Nanobody design review: an Actinoplanes anti-sigma factor antagonist

Target, an anti-sigma factor antagonist from Actinoplanes (possibly a single domain of it): MTVIVTPPADLDTEVAELIRPALMEAAAEGLDVVVDLREVHIIDSAGLGLLVRAHQEAKQHGGRFALAAPSRFVLTVLHTMKLDGMFALYPDREAALFSVNCSG

Starting nanobody, numbered sequentially like the target: EVQLVESGGGLVQPGGSLRLSCAASGYTSGLLFMGWYRQAPGKGREFVAAITDSGITSYADSVKGRFTISRDNSKNTVYLQMNSLRAEDTAVYYCAATADDPDGRRYWGQGTQVTVSS

Predicted complex (target, then binder):
């Protein structure tokens, strides 16, 4: 089962806390998680920290974790922080779902 | 405007290999992702592989370990090396690119046929 989490705006402290319960619950249950970044242009340290924690939590419980539709800014942040190899990155949620949901 | 032209498709036996190429022309300095989708007759379009301009790759599980995507930014060209081909890989393969703009504009090639048959 795959859970799609779609932050409604730039992933700052407030948006991160808004999505944290759903995101961390799915990761802790070992579900496959797609974070659809289509509405996110900018991410700050709180948002990035949440994504790193959720990724680690999902991995610990056997779930997959993917980011869909990252902006140029988000990709630059990941590269600058040397995290660009950590996340599975897809151009959109459709692509991510084919890679997370193959088990059918 | 961006135009994508695929090449390298063809007929191959199971277990064989093909290499697809897709050259982008036009305004290409802002392409974040380049990649490949495929569509078999009577089926929906399926993601195959994508690569960012910094070289981060992603693959559908069905092709992982058999296909390798690569990208030459100096030529604005993306490649798909397809090894250990199977009959279920038979499809029209489409090149796709995602622009770096607020609208996230997606561009598609016309497709190249790959047929895996004895």

All structures and binding changes described here are computed, not measured.

1. Entry for Ser58 to Val with Gly104 to Arg; relative to the starting design, predicted binding improves greatly. In CDR3, where glycine made no lasting contact, Arg104 hydrogen-bonds to the backbone of target Leu37, Arg38, Val40 and Ala69 and lies against Arg38, Pro70 and Ser71. A long, positive side chain plausibly suits the carbonyls of these loops. In CDR2, Val58 gives up serine's hydrogen bond to the target's Leu89 backbone but still touches Tyr90. Position 104 looks the likelier contributor, though neither swap is tested alone. Both carry forward in the new incumbent, the best design so far.

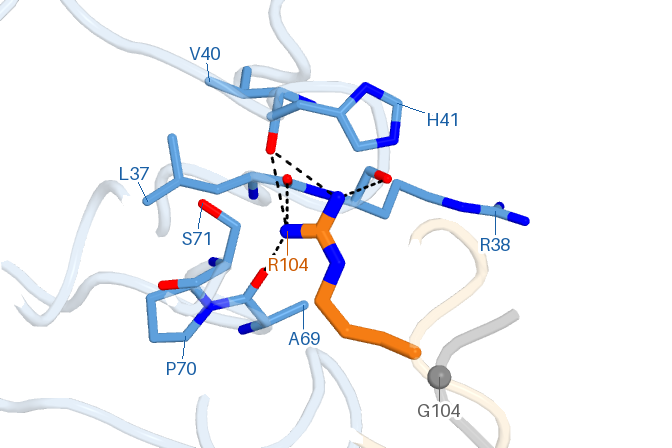
Gly104 to Arg near target Leu37, Arg38, Val40 and Ala69, with the old side chain gray, the new one orange and target residues blue. These views use one predicted model apiece and draw its polar contacts as dashes; the text goes by what most predictions agree on, which may be fewer bonds.

2. Phe33 to Leu with Arg104 to Gly vs. the incumbent: a large predicted binding advantage to the incumbent. The variant cannot be placed reliably on the target. It removes both the arginine's backbone bonds and the CDR1 ring that rests on target Pro70, Tyr90 and Pro91. The starting design docks with Gly104, which casts suspicion on Leu33.

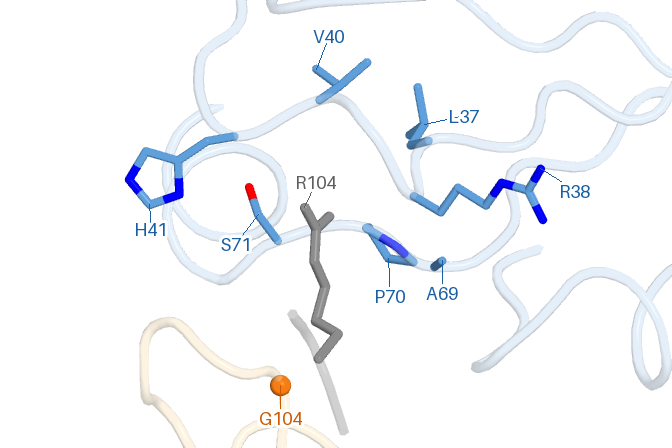
Arg104 to Gly near target Leu37, Arg38, Val40 and Ala69.

3. The variant with Phe33 to Tyr and Thr98 to Pro has a far lower predicted affinity than the incumbent. Its binding position is uncertain. Tyrosine may push a hydroxyl into a snug, largely nonpolar site. Thr98 only grazes target Pro91, but proline there could distort CDR3, so either swap may be responsible.

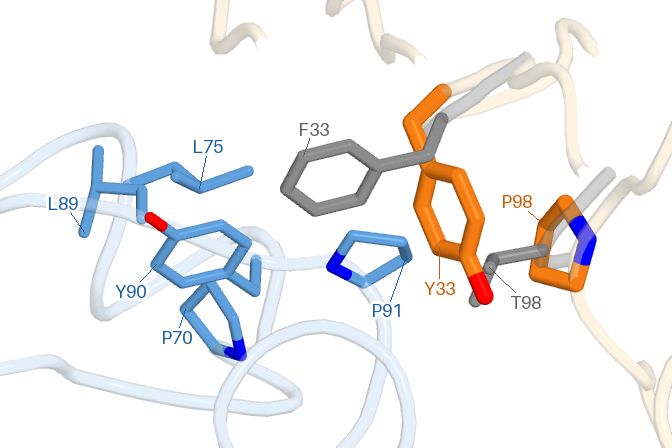
Phe33 to Tyr and Thr98 to Pro, overlaid on the earlier pose near target Pro70, Tyr90 and Pro91.

4. Entry for Leu32 to Gln with Phe33 to Tyr; against the incumbent, predicted binding deteriorates sharply. Again no dependable complex emerges. The incumbent's Leu32 rests against target Ser71 and Arg72, and both swaps add polarity to a greasy stretch of CDR1. Tyr33 is common to this variant and the previous one, which is suggestive but does not isolate it.

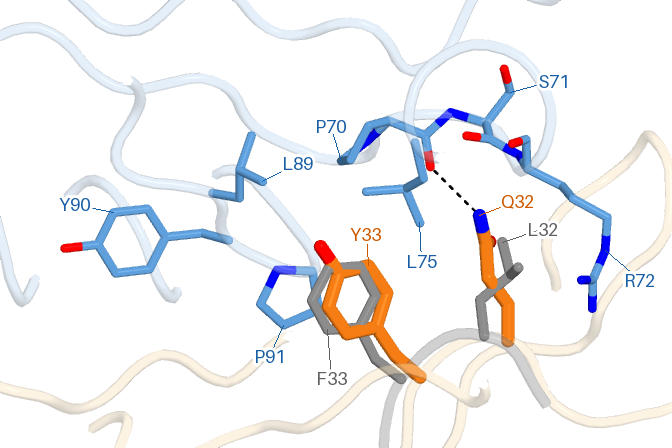
Leu32 to Gln and Phe33 to Tyr near target Pro70, Ser71, Arg72 and Pro91.

5. Asp53 to Thr vs. the incumbent: a large advantage to the incumbent in modelled binding. Asp53, in CDR2, forms a salt bridge with the target's helical Arg72, whereas neutral threonine keeps no regular contact. The binder's Arg104 also loses its bond to the target's Arg38 backbone. As a lone swap, this is good evidence that Asp53 matters, probably through its charge.

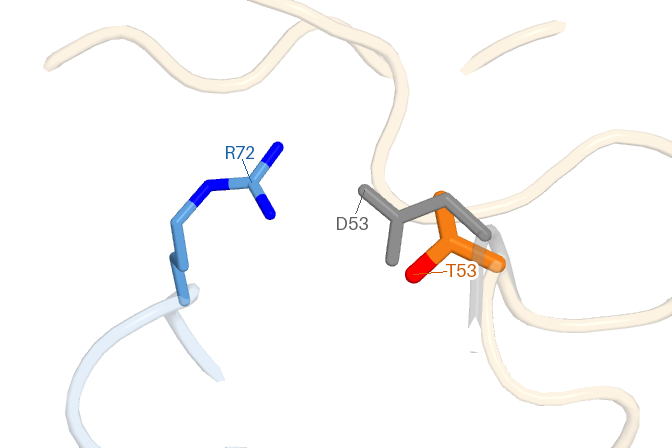
Asp53 to Thr near target Arg72.

6. With Phe33 to Val and Asp100 to Ala, expected affinity is far below the incumbent's. The model offers no trustworthy placement. Valine has less surface than phenylalanine to lay over target Pro70, Tyr90 and Pro91, and alanine cannot replace the salt bridge from CDR3 to target Arg72. Either loss could account for the result.

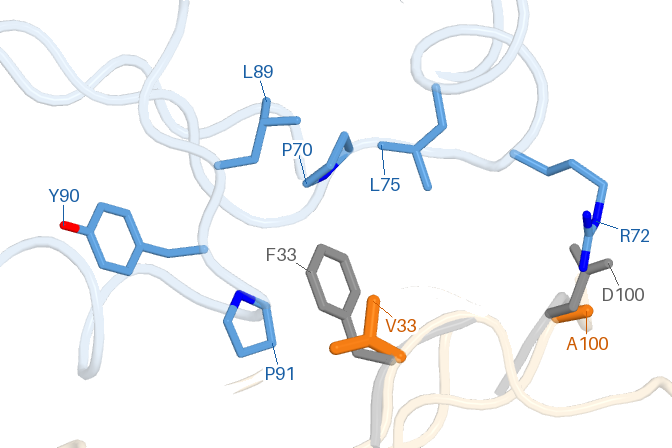
Phe33 to Val and Asp100 to Ala, overlaid on the earlier pose near target Pro70, Arg72 and Pro91.

7. Entry for Asp53 to Glu with Val58 to Ile; relative to the incumbent, predicted binding deteriorates. Glu53 keeps the bridge to target Arg72, and Ile58 reaches target Leu89 as well as Tyr90. The contacts do not explain the decline, though one of the longer side chains may fit less comfortably.

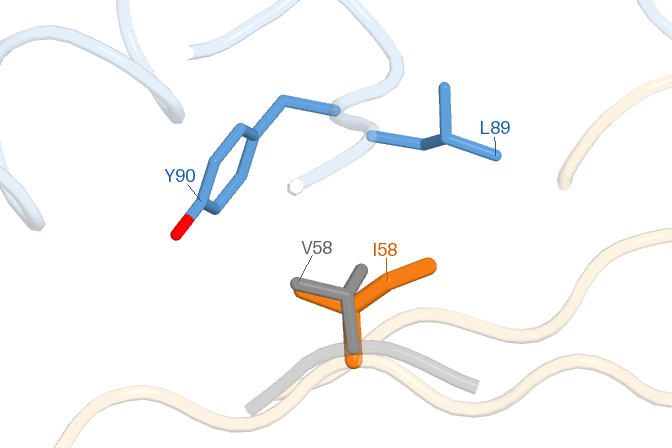
Val58 to Ile near target Leu89 and Tyr90.

8. Phe33 to Ile with Asp53 to Asn vs. the incumbent: computed binding strongly favors the incumbent. The docking is too uncertain to read contacts from. Isoleucine is hydrophobic but lacks a flat ring to set against the target's prolines, while asparagine has aspartate's shape without the charge that complements target Arg72.

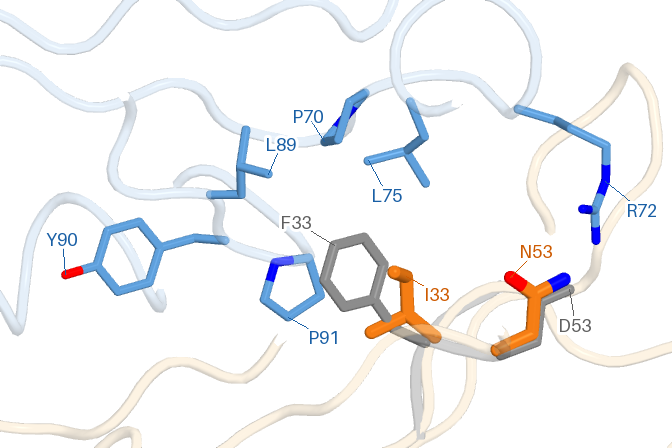
Phe33 to Ile and Asp53 to Asn, overlaid on the earlier pose near target Pro70, Arg72 and Pro91.

9. The variant with Thr98 to Ser and Arg106 to Tyr has a lower predicted affinity than the incumbent. Ser98 loses a marginal contact with target Pro91. In CDR3, Tyr106 still touches target Asp92, but a hydrogen bond replaces arginine's salt bridge. This acidic spot may prefer a positive partner, although the serine's share is unknown.

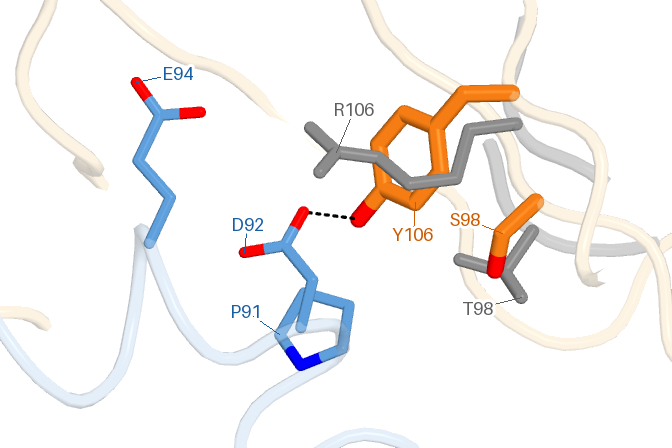
Thr98 to Ser and Arg106 to Tyr near target Pro91, Asp92 and Glu94.

10. Entry for Pro102 to Asn with Arg104 to Lys; against the incumbent, predicted binding improves. Pro102 touched target His41 and bonded to it through the backbone, while Asn102 merely brushes target Arg38. Lys104 keeps the bonds to the backbone of target Leu37, Val40 and Ala69, dropping the Arg38 bond and the Pro70 contact. Nearby, the binder's Asp100 now touches target Ser71 and bonds to the Arg72 backbone, and its Arg106 adds a salt bridge to target Glu94. CDR3 may be settling better as a whole. Both swaps carry forward.

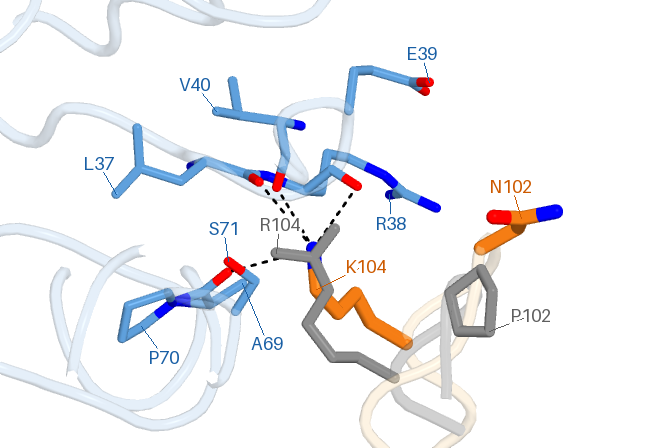
Pro102 to Asn and Arg104 to Lys near target Leu37, Arg38, Val40 and Ala69.

11. Leu32 to Tyr vs. the incumbent: a large predicted binding advantage to the incumbent. Both side chains touch target Ser71, Arg72 and Leu75, so local contacts give no explanation. The framework's Tyr37 does lose touch with target Glu94 and Ala95, suggesting that the bulkier ring shifts the whole nanobody.

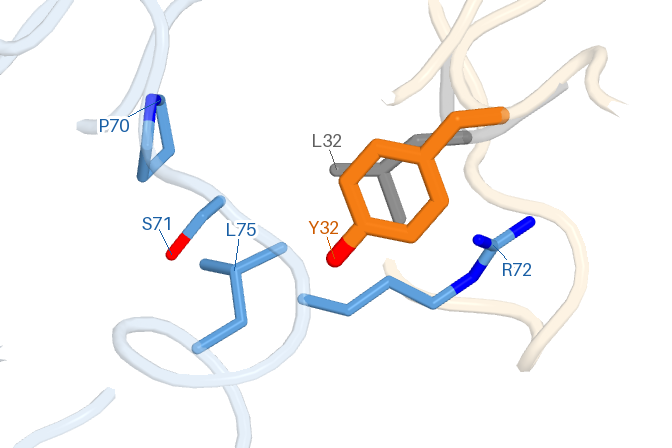
Leu32 to Tyr near target Ser71, Arg72 and Leu75.

12. With Ser29 to Asn and Arg106 to Leu, modelled affinity is far lower than the incumbent's. Neither residue at binder position 29 engages the target consistently. Leu106 touches target Asp92 but forfeits the salt bridges to Asp92 and Glu94. Putting a hydrocarbon beside these acids is the likelier cause, in keeping with the Tyr106 variant.

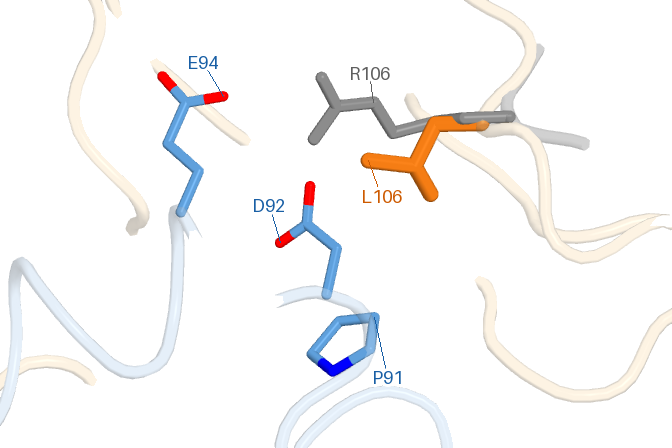
Arg106 to Leu near target Asp92 and Glu94.

13. Entry for Phe33 to Val with Ala50 to Leu; relative to the incumbent, computed binding deteriorates greatly. No convincing bound arrangement is found. The incumbent's Phe33 and its CDR2 residue Ala50 both meet target Pro91, and enlarging one evidently does not make up for shrinking the other.

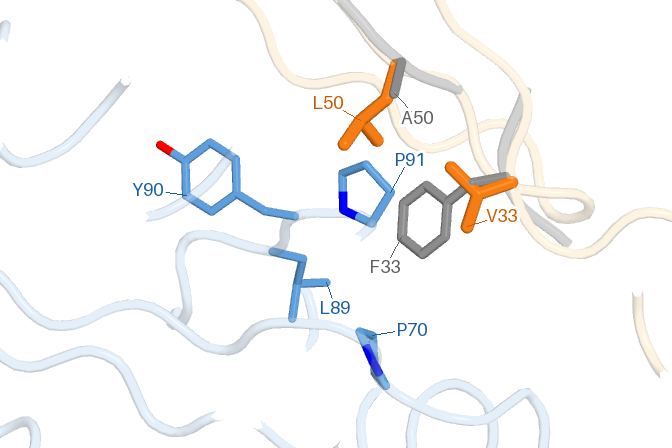
Phe33 to Val and Ala50 to Leu, overlaid on the earlier pose near target Pro70, Tyr90 and Pro91.

14. Leu32 to Val with Asp53 to Asn vs. the incumbent: predicted binding favors the incumbent by a wide margin. The variant's position is unresolved. Both swaps alter partners of target Arg72, shortening a nonpolar one and neutralizing an acidic one. Given the Thr53 result, the lost charge might be enough.

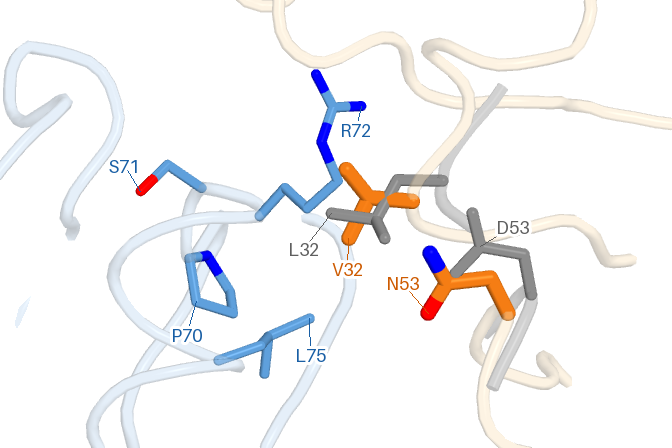
Leu32 to Val and Asp53 to Asn near target Ser71, Arg72 and Leu75.

15. The Asn102 to Pro variant has a lower expected affinity than the incumbent. Either residue only skims target Arg38, but with proline the binder's Asp100 loses its contact with target Ser71 and its bond to the Arg72 backbone. This lone reversal supports a benefit from Asn102, probably through loop shape. It leaves open whether lysine beats arginine at 104.

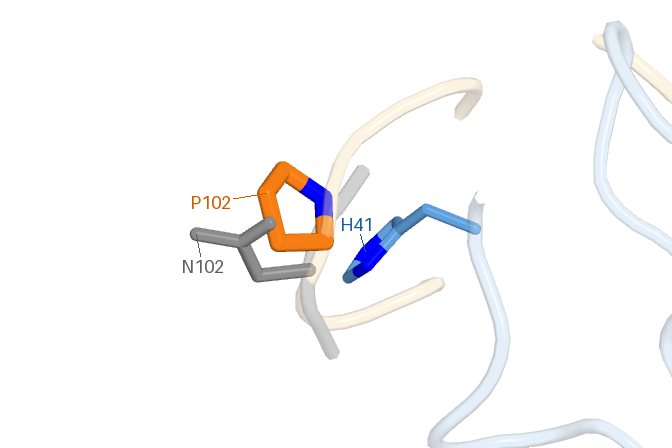
Asn102 to Pro, shown with target His41.

16. Entry for Val58 to Ser with Lys104 to Gly; against the incumbent, predicted binding deteriorates sharply. Ser58 regains its bond to the target's Leu89 backbone, but Gly104 has no side chain to reach target Leu37, Val40 and Ala69. The framework contacts also rearrange. This mirrors the first variant and again points toward position 104 without isolating it.

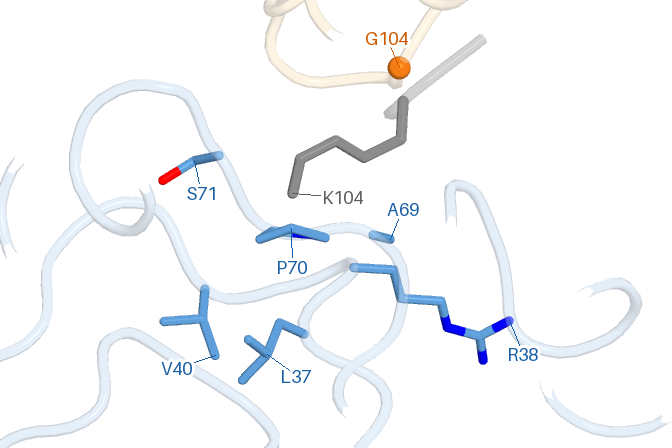
Lys104 to Gly near target Leu37, Val40 and Ala69.

17. Ile56 to Tyr vs. the incumbent: the predicted binding advantage goes to the variant. This CDR2 position keeps its contact with target Leu89 and gains hydrogen bonds to the backbone of Phe87 and Leu89. The ring presumably preserves nonpolar contact while the hydroxyl reaches the loop's main chain. The swap earns the credit alone and carries forward.

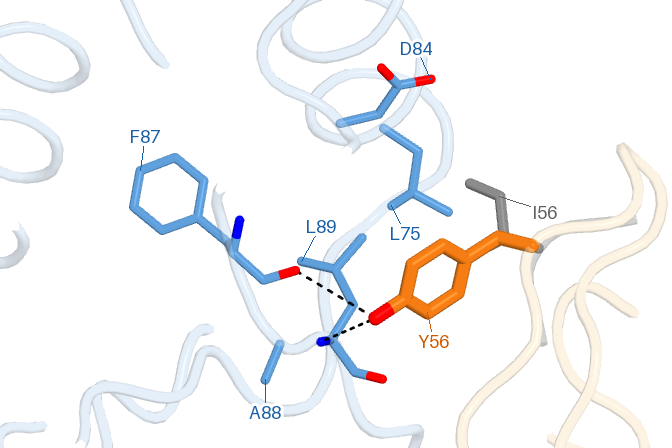
Ile56 to Tyr near target Phe87 and Leu89.

18. With Ala50 to Asp and Tyr56 to Trp, predicted affinity is far lower than the incumbent's. Trp56 touches target Asp84, Gly85 and Leu89 but lacks tyrosine's backbone bonds. Asp50 sets a charge against nonpolar target Pro91, and the framework's Tyr37 and Phe47 lose contacts nearby. Both swaps are plausible costs.

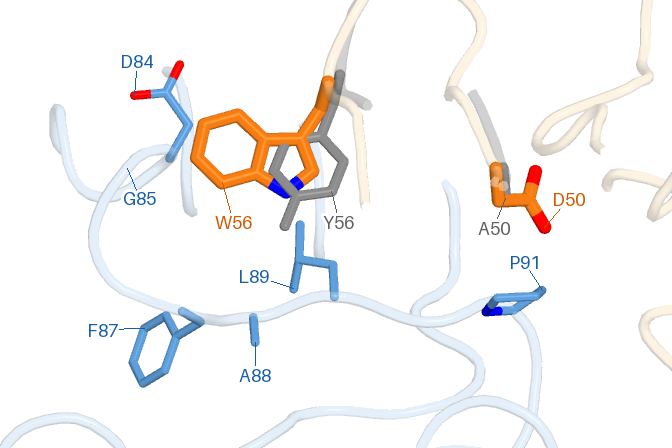
Ala50 to Asp and Tyr56 to Trp near target Asp84, Phe87, Leu89 and Pro91.

Variant 17 is the best overall, carrying Tyr56, Val58, Asn102 and Lys104. Its interface is modelled with confidence, and its predicted binding is far better than the starting design's.

Final sequence: EVQLVESGGGLVQPGGSLRLSCAASGYTSGLLFMGWYRQAPGKGREFVAAITDSGYTVYADSVKGRFTISRDNSKNTVYLQMNSLRAEDTAVYYCAATADDNDKRRYWGQGTQVTVSS

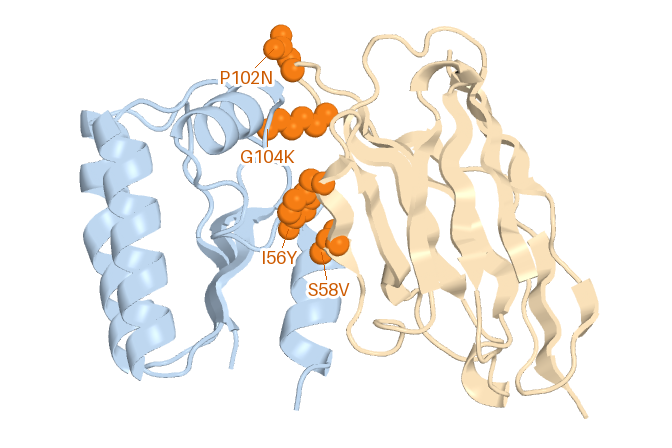
The final complex, with the target pale blue, the binder pale orange and side chains that differ from the start as orange spheres.

The predictions favor a nonpolar center over target Pro70, Tyr90 and Pro91, supplied by the binder's Phe33, a small Ala50, Val58 and the framework's Phe47. Every variant that replaces Phe33 loses a reliable placement, though each also carries another swap. Beside it, a medium-sized Leu32 suits target Ser71, Arg72 and Leu75.

Around that center, the predictions favor matched charges: Asp53 and Asp100 for target Arg72, Arg106 for target Asp92 and Glu94, and the framework's Arg45 for Glu94. They also favor side chains that bond to the target's loop backbone, with lysine or arginine at 104 for Leu37, Val40 and Ala69, and tyrosine at 56 for Phe87 and Leu89. The clearest things to avoid are tyrosine at binder position 32, loss of the acid at 53 and proline at 102. Paired swaps also argue against replacing Phe33, bulk or charge at 50, tryptophan at 56, glycine at 104 and a neutral residue at 106.